# Mutations in a minibinder against 7,8-dihydroneopterin aldolase

The binder covered a patch of bacterial 7,8-dihydroneopterin aldolase formed mainly by one face of a helix, a strand bearing aromatic side chains, and the adjoining loops. The surface mixed nonpolar groups with polar and charged ones, including several glutamates.

Target sequence: MMPDTNNYIELAGMEFFSYHGHYDEEQIVGNRFVVDLKVNADFSRASLSDDLFDTVDYQELYSIVAEEMAIPSKLLESVAKRIIERLKKRYPQVKGATLSISKLNPSLGGQVGAARIVFSY

Starting design, an 80-residue helical minibinder: SEETVREIAKVLAELAKKGAKEEGIEMQLRTLVAAKPSPKRSFLLSLLKEELEKAEEKDKERVKRLVEIAERLIEEAENQ

Structure prediction before any mutation:
């Protein structure tokens, strides 16, 4: 059975300077990254709307992302997997989330605004 | 977790030793400080000071600079 609603809480446009990359130079020079995290929310307790976000802490979501973005990896997929695993452990009540990590101005030999990966569960 | 913060301190020290630009290190530290409440800021700082004490003489100047940047950013955040 698929859910009919797509209600979520989002931290959009989280900016980081991080040292992810396959090449040694990238891991010394660093790059700018933008992370978007969309967490599916359960609004079944609408009568307690003031408590809508009491089970998901924005500051803690940002902290999880910031910490994992601070640990260099050759592949952005590895960073994304670490973030997703921590999200699942900390918020097992969250049934789904979408994480986007964008590396700005990647060195691909041409002019490209961003290289982006997206992970969902 | 405490383990993740310990790893971050080691990563920051290694970046400093390898000559990463201070502007990049500062930007990374700003996001880490903003992401953590006061007790974790103090813990991170104490770990960076441990990295300074462990650093070889050739690296001490760069790691000391890292600690100084962290001290300034934490003080700025505590005054807001």
């Amino acid at each position: 059975m698929m859910p009919d609603t797509n209600n979520y809480i989002e931290l959009a446009g989280m900016e980081f300077f991080s040292y992810h990359g396959h090449y040694d130079e990238e891991q010394i020079v660093g790059n700018r990254f933008v992370v978007d995290l969309k967490v599916n929310a359960d609004f079944s307790r609408a009568s307690l709307s003031d408590d809508l976000f009491d089970t998901v802490d924005y500051q803690e979501l940002y902290s999880i992302v910031a910490e994992e973005m601070a640990i260099p990896s050759k592949l952005l997929e590895s960073v994304a997997k670490r973030i997703i695993e921590r999200l699942k452990k900390r918020y097992p009540q969250v049934k789904g989330a979408t994480l986007s990590i964008s590396k700005l101005n990647p060195s691909l030999g041409g002019q490209v605004g961003a290289a982006r990966i997206v992970f969902s569960y | 977790s405490e383990e993740t913060v310990r790893e971050i301190a080691k990563v920051l020290a290694e970046l400093a030793k390898k000559g990463a630009k201070e502007e990049g290190i500062e930007m990374q530290l700003r996001t880490l400080v903003a992401a953590k409440p006061s007790p974790k800021r103090s813990f991170l700082l104490s770990l960076l000071k441990e990295e300074l004490e462990k650093a070889e003489e050739k690296d001490k100047e760069r790691v000391k600079r890292l600690v100084e940047i962290a001290e300034r950013l934490i003080e700025e955040a505590e005054n807001q």

In the starting model, the binder's first helix laid T4, E7, I8 and V11 along target E67, A70, I71 and P72. Binder L15, A20, Q28 and the backbone of I25 gathered around target Y19. Along the second helix, binder M27 and T31 met target F17 and F16, and binder L32 and A35 rested against the target helix. Just beyond them, binder K36 formed a salt bridge with target E67.

Every structure and every verdict on binding here was computed rather than measured. Each variant was made from the running best and compared with it, and all mutations were in the binder.

## L32K/A35K

L32K/A35K was predicted to be severely damaging. In the second helix, binder L32 had covered target A70, while A35 had sat against target Y62 and S63 and made a backbone hydrogen bond to target Q59. The variant could not be placed reliably on the target. Long, charged side chains probably suited these close-fitting sites poorly, although the effects of the two lysines could not be separated.

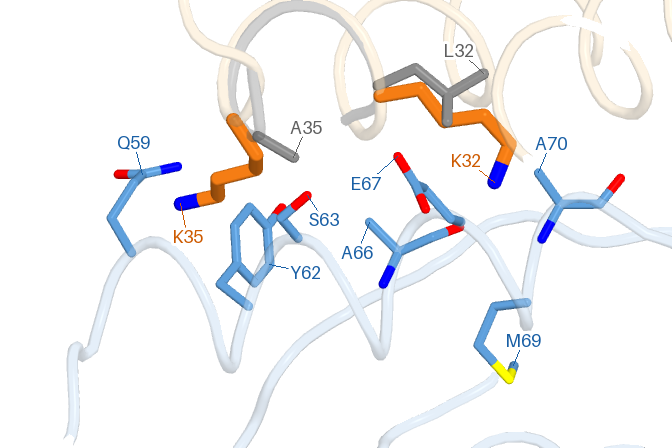
L32K/A35K laid onto the earlier design's pose, with old side chains in gray, new ones in orange, and target residues including Q59, Y62, S63 and A70 in blue. Here and below, any dashes link polar atoms that lie close in one sampled model; the discussion ignores those that don't recur across predictions.

## G24N

G24N was predicted to boost binding and became the running best. The glycine, early in the second helix, had only grazed target F17 and Y19, whereas asparagine settled against F17. Giving that aromatic ring a side chain to lean on may explain the gain, which came even though binder Q28 loosened from target Y19 and A70.

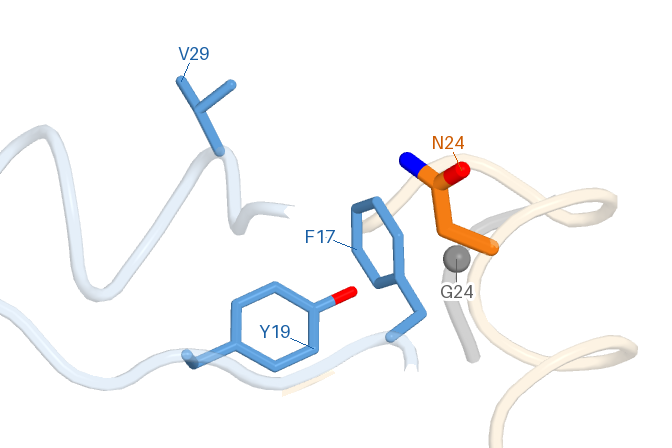
G24N beside target F17, Y19 and V29.

## S1K

S1K was predicted to be tolerated, with no real change, and was not carried forward. The binder's terminal serine had lain at the fringe of target E67 and R86, and lysine kept only a glancing contact with R86. Binder Q28 regained its contact with target Y19. The chain end was probably too loosely engaged for the added charge to matter.

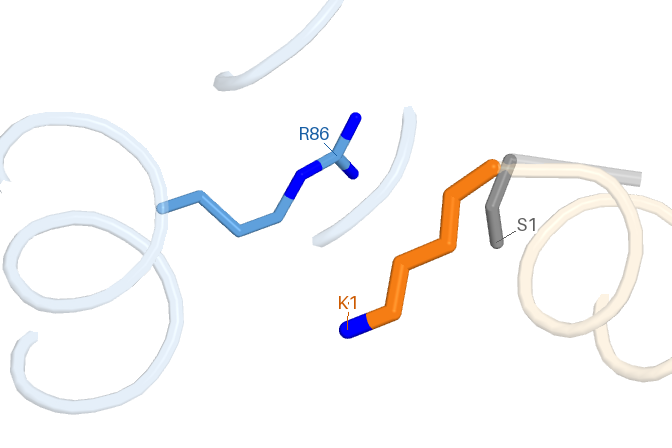
S1K with target R86.

## L15F

The predicted effect of L15F was strongly negative. Leucine in the first helix had rested against target Y19, and with phenylalanine no dependable binding arrangement emerged. Aromatic rings can pair favorably, but a larger, more rigid side chain may not have fitted among the binder residues already surrounding this tyrosine.

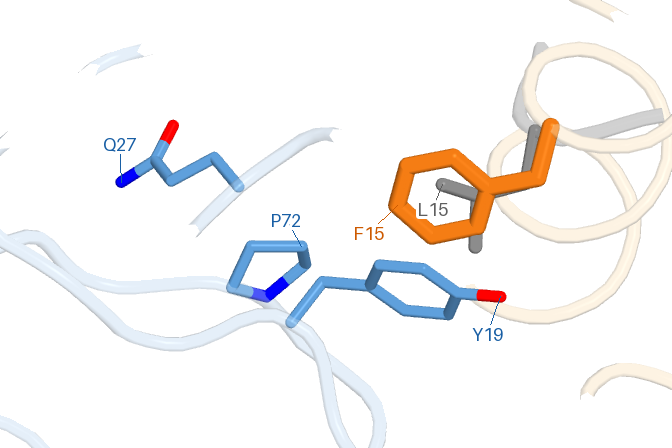
L15F with target Y19, Q27 and P72.

## L32V

L32V made a far poorer predicted binder. Leucine had lain over target A70, and the valine variant had no convincing placement on the target. Valine is also nonpolar, but it is shorter, branches next to the backbone and is less at home in a helix. It may have lacked the reach to cover a residue as small as alanine.

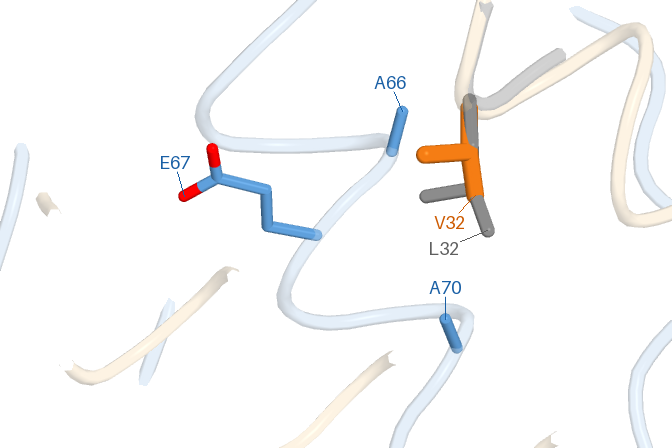
L32V laid onto the earlier design's pose, with target A66, E67 and A70.

## L32N

L32N was predicted to diminish binding. Leucine's close contact with target A70 gave way to faint contacts with target A66, E67 and A70. Binder K36 also lost its packing against target E67, while binder M27 and Q28 gained contacts with target F16 and Y19, respectively. Polar asparagine cost less than valine had, so hydrophobicity alone did not explain this position. Shape probably mattered too, since asparagine branches at the same point as leucine.

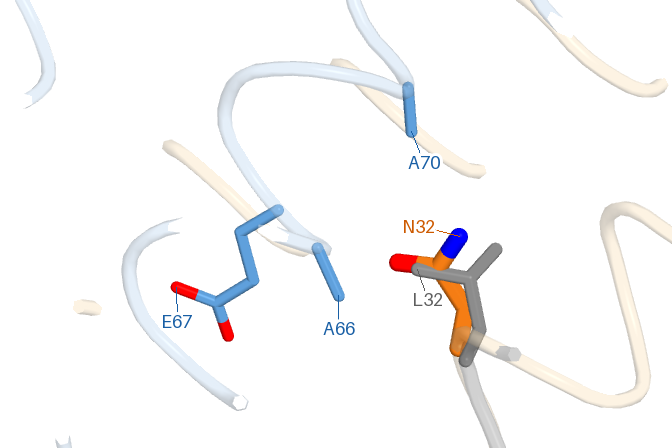
L32N facing target A66, E67 and A70.

## A34K

A34K was predicted to be damaging. The alanine, late in the second helix, had brushed target Q59 and Y62. Lysine kept only the marginal contact with Q59, and binder K36 lost its packing against target E67. The longer side chain apparently added bulk and charge without finding a partner.

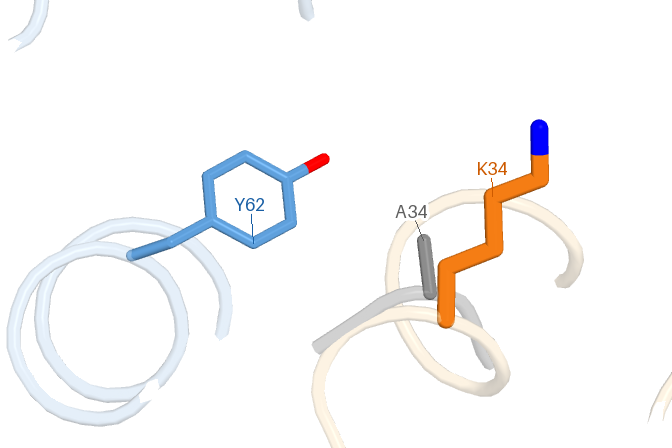
A34K near target Y62.

## E7V/M27Q

E7V/M27Q was predicted to diminish binding sharply. Valine at binder position 7 still met target I71, as glutamate had. In the running best, binder M27 had contacted target F17 and R32, but glutamine retained only F17, and the packing of binder K36 against target E67 was lost as well. Placing a polar amide beside an aromatic ring in place of methionine was a plausible cost, as was valine's weak helix preference. Neither mutation was tested alone.

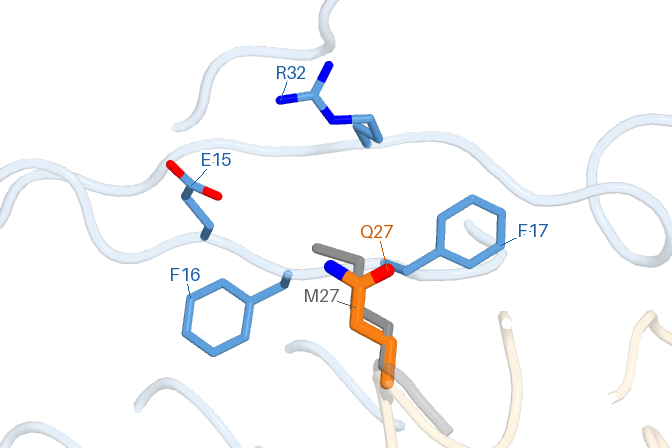
M27Q with target E15, F16, F17 and R32.

## A34R

A34R gave a poorer predicted binder than the running best. Like lysine, arginine stayed in faint contact with target Q59 and gave up alanine's slight contact with target Y62. Binder Q28 recovered its contact with target Y19, to no net benefit. Together, the variants at position 34 suggested that long, positive side chains fitted poorly, without showing whether size or charge was responsible.

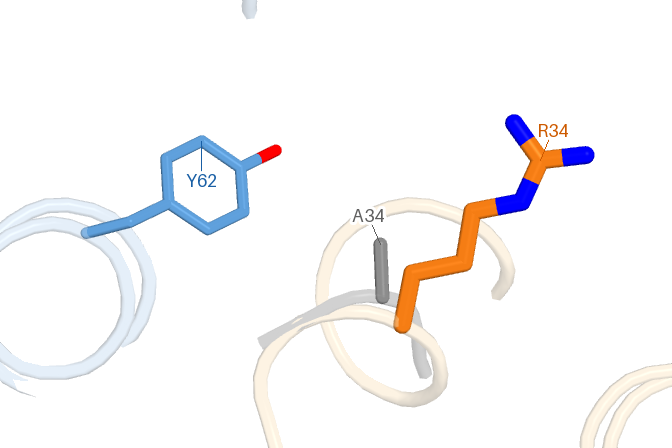
A34R near target Y62.

## E7M/Q28R

For E7M/Q28R, the predicted effect was large and negative. Binder E7 had leaned on target I71, and binder Q28 had sat loosely near target F17, Y19 and A70. The modelled complex was too uncertain to assign new contacts. Arginine may have been hard to accommodate in that largely nonpolar setting, but a contribution from the methionine could not be excluded.

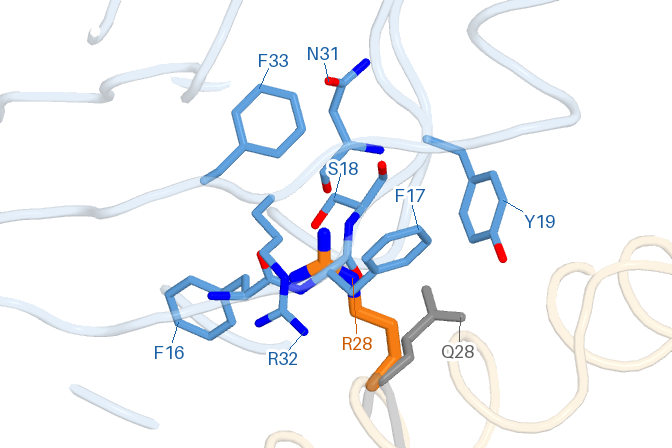
Q28R laid onto the earlier design's pose, with target residues including F16, F17, Y19 and R32.

## S1E/N24V

S1E/N24V was predicted to be highly damaging. Binder S1 had only skimmed target E67 and R86, whereas N24 had sat against target F17, and the variant yielded no trustworthy complex. The earlier tolerance of S1K made the loss of asparagine the likelier cause. That remained an inference, because a new glutamate near target E67 could also have been unfavorable.

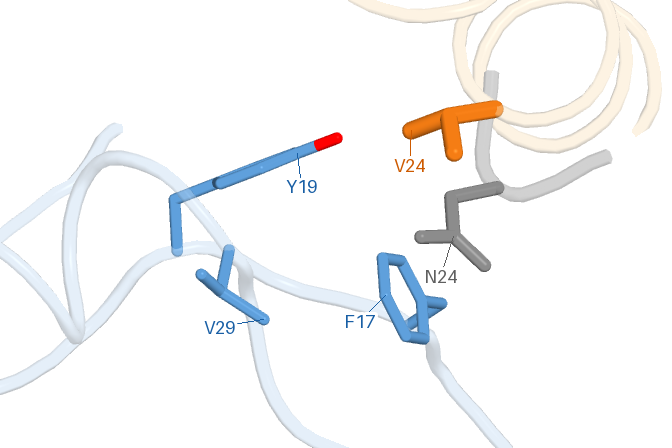
N24V beside target F17, Y19 and V29.

## T4I

T4I was predicted to be advantageous, and it joined G24N in the running best. Threonine in the first helix had contacted target E67. Isoleucine kept that contact and extended to target I71, probably enlarging the nonpolar patch shared with binder I8. Binder K36 lost its packing against target E67 here too, so that loss was unlikely to explain the earlier setbacks by itself.

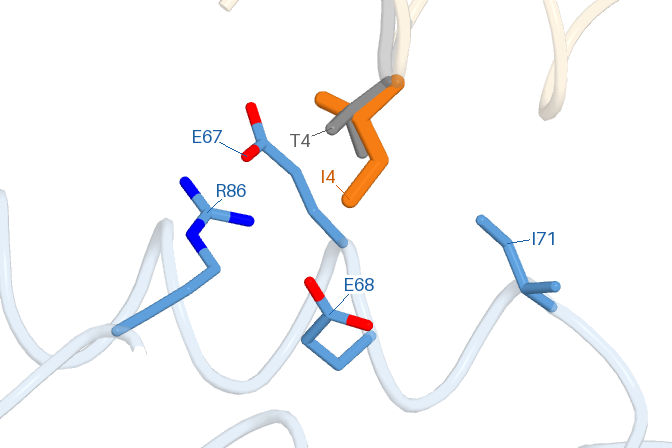
T4I with target E67, E68, I71 and R86.

## N24L

With N24L, the design became a much poorer predicted binder. Leucine lay against target F17 just as asparagine had, so the contacts did not explain the drop. Taken with the glycine and valine results, it suggested that this position favored a compact polar side chain, perhaps because it was partly exposed near the start of a helix.

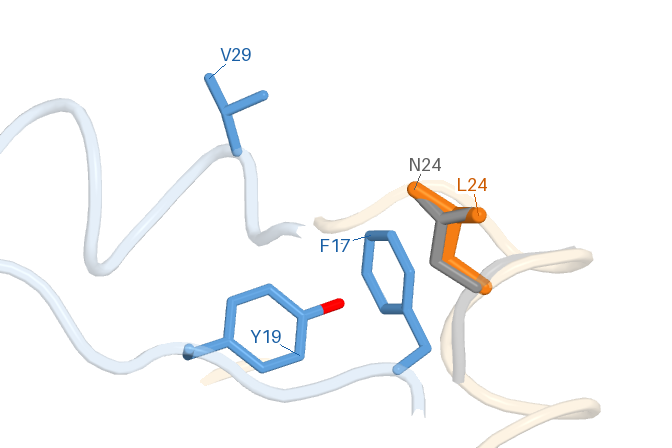
N24L beside target F17, Y19 and V29.

## I4W

I4W was predicted to diminish binding greatly. Tryptophan stayed against target E67 and added a hydrogen bond to its backbone, but gave up isoleucine's contact with target I71. A salt bridge from K40, in the binder's third helix, to target E67 also disappeared. The bulky ring seemed to disturb more than its hydrogen bond could repay.

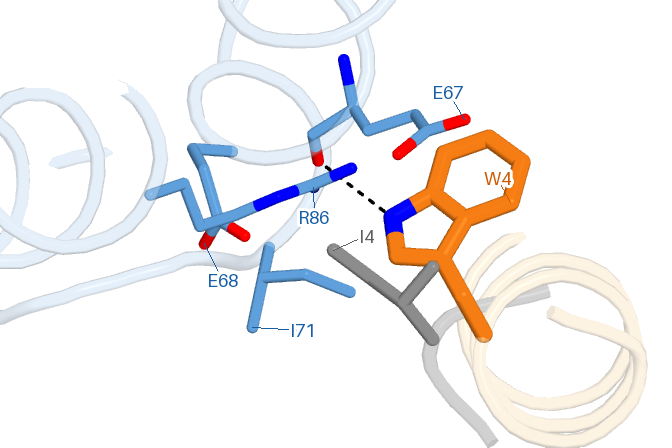
I4W with target E67, E68, I71 and R86.

## E2K/K36M

The predicted effect of E2K/K36M was positive, and both mutations entered the running best. Binder position 2 had no lasting contact with the target before or after. At loop position 36, methionine replaced the salt bridge to target E67 with only a light touch. Binder A35 also lost its packing against target S63, and binder K40 came near the like charge of target R86. These changes did not account for the improvement, and neither mutation could be credited alone.

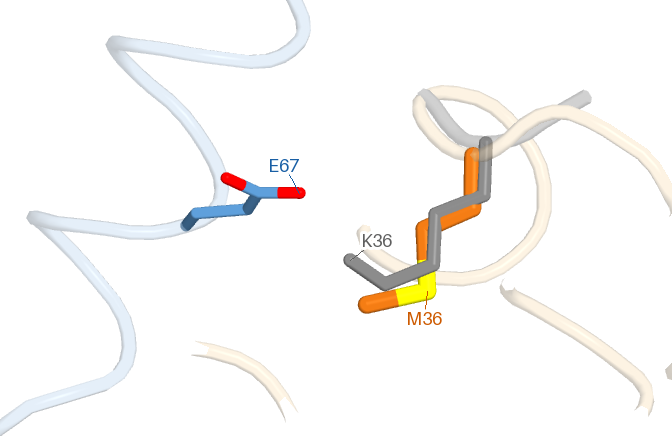
K36M near target E67.

## P37S

P37S left predicted binding about the same, so the running best kept its proline. Neither residue at this loop position engaged the target consistently, which probably explained the tolerance. The backbone hydrogen bond from binder A35 to target Q59 was lost without an evident penalty.

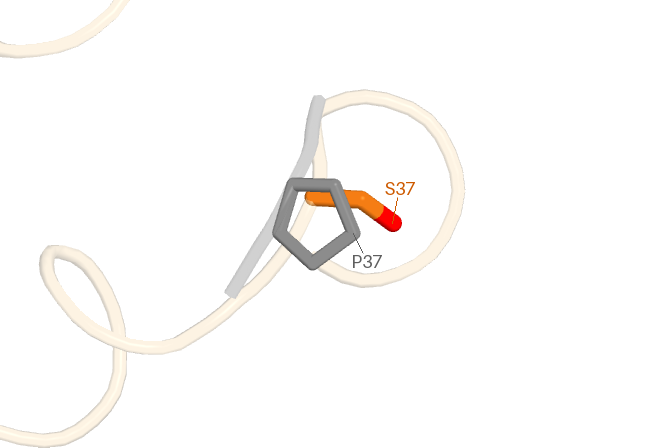
P37S, with no target residue close enough to be drawn.

## The final design: E2K/T4I/G24N/K36M

The best design overall carried E2K/T4I/G24N/K36M. It was a far better predicted binder than the starting design, and its interface was modelled with confidence.

Final sequence: SKEIVREIAKVLAELAKKGAKEENIEMQLRTLVAAMPSPKRSFLLSLLKEELEKAEEKDKERVKRLVEIAERLIEEAENQ

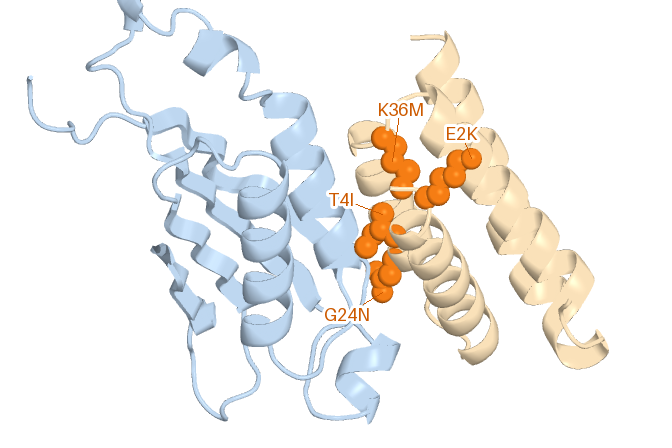
The whole final complex, with the target in pale blue, the binder in pale orange and the side chains of E2K/T4I/G24N/K36M as orange spheres.

## What this target wanted from a binder

The predictions favored medium-sized nonpolar side chains along the target helix and the loop after it. Binder I4 and I8 covered the region around target E67 and I71, binder V11 met target P72, and binder L32 covered target A70. Alanines at binder positions 34 and 35 lay close enough for backbone hydrogen bonds to target Q59 and, from A35, to target S63. Binder K40 supplied a salt bridge to target E67, while the one from K36 was dispensable, at least alongside E2K.

On the aromatic side of the site, the predictions favored leucine at binder position 15 against target Y19 and asparagine at position 24 against target F17. Binder A20, M27, Q28 and T31 completed the cover of target F16, F17 and Y19, although their individual requirements were not isolated.

The mutations to avoid were large aromatics at binder positions 4 and 15, leucine at 24, shorter side chains at 32 and long positive ones at 34. Valine at 24, glutamine at 27, arginine at 28 and lysine at 32 or 35 were suspect only as members of paired mutations. Overall, the predictions favored side chains matched in size and shape to their sites over a general increase in bulk or hydrophobicity.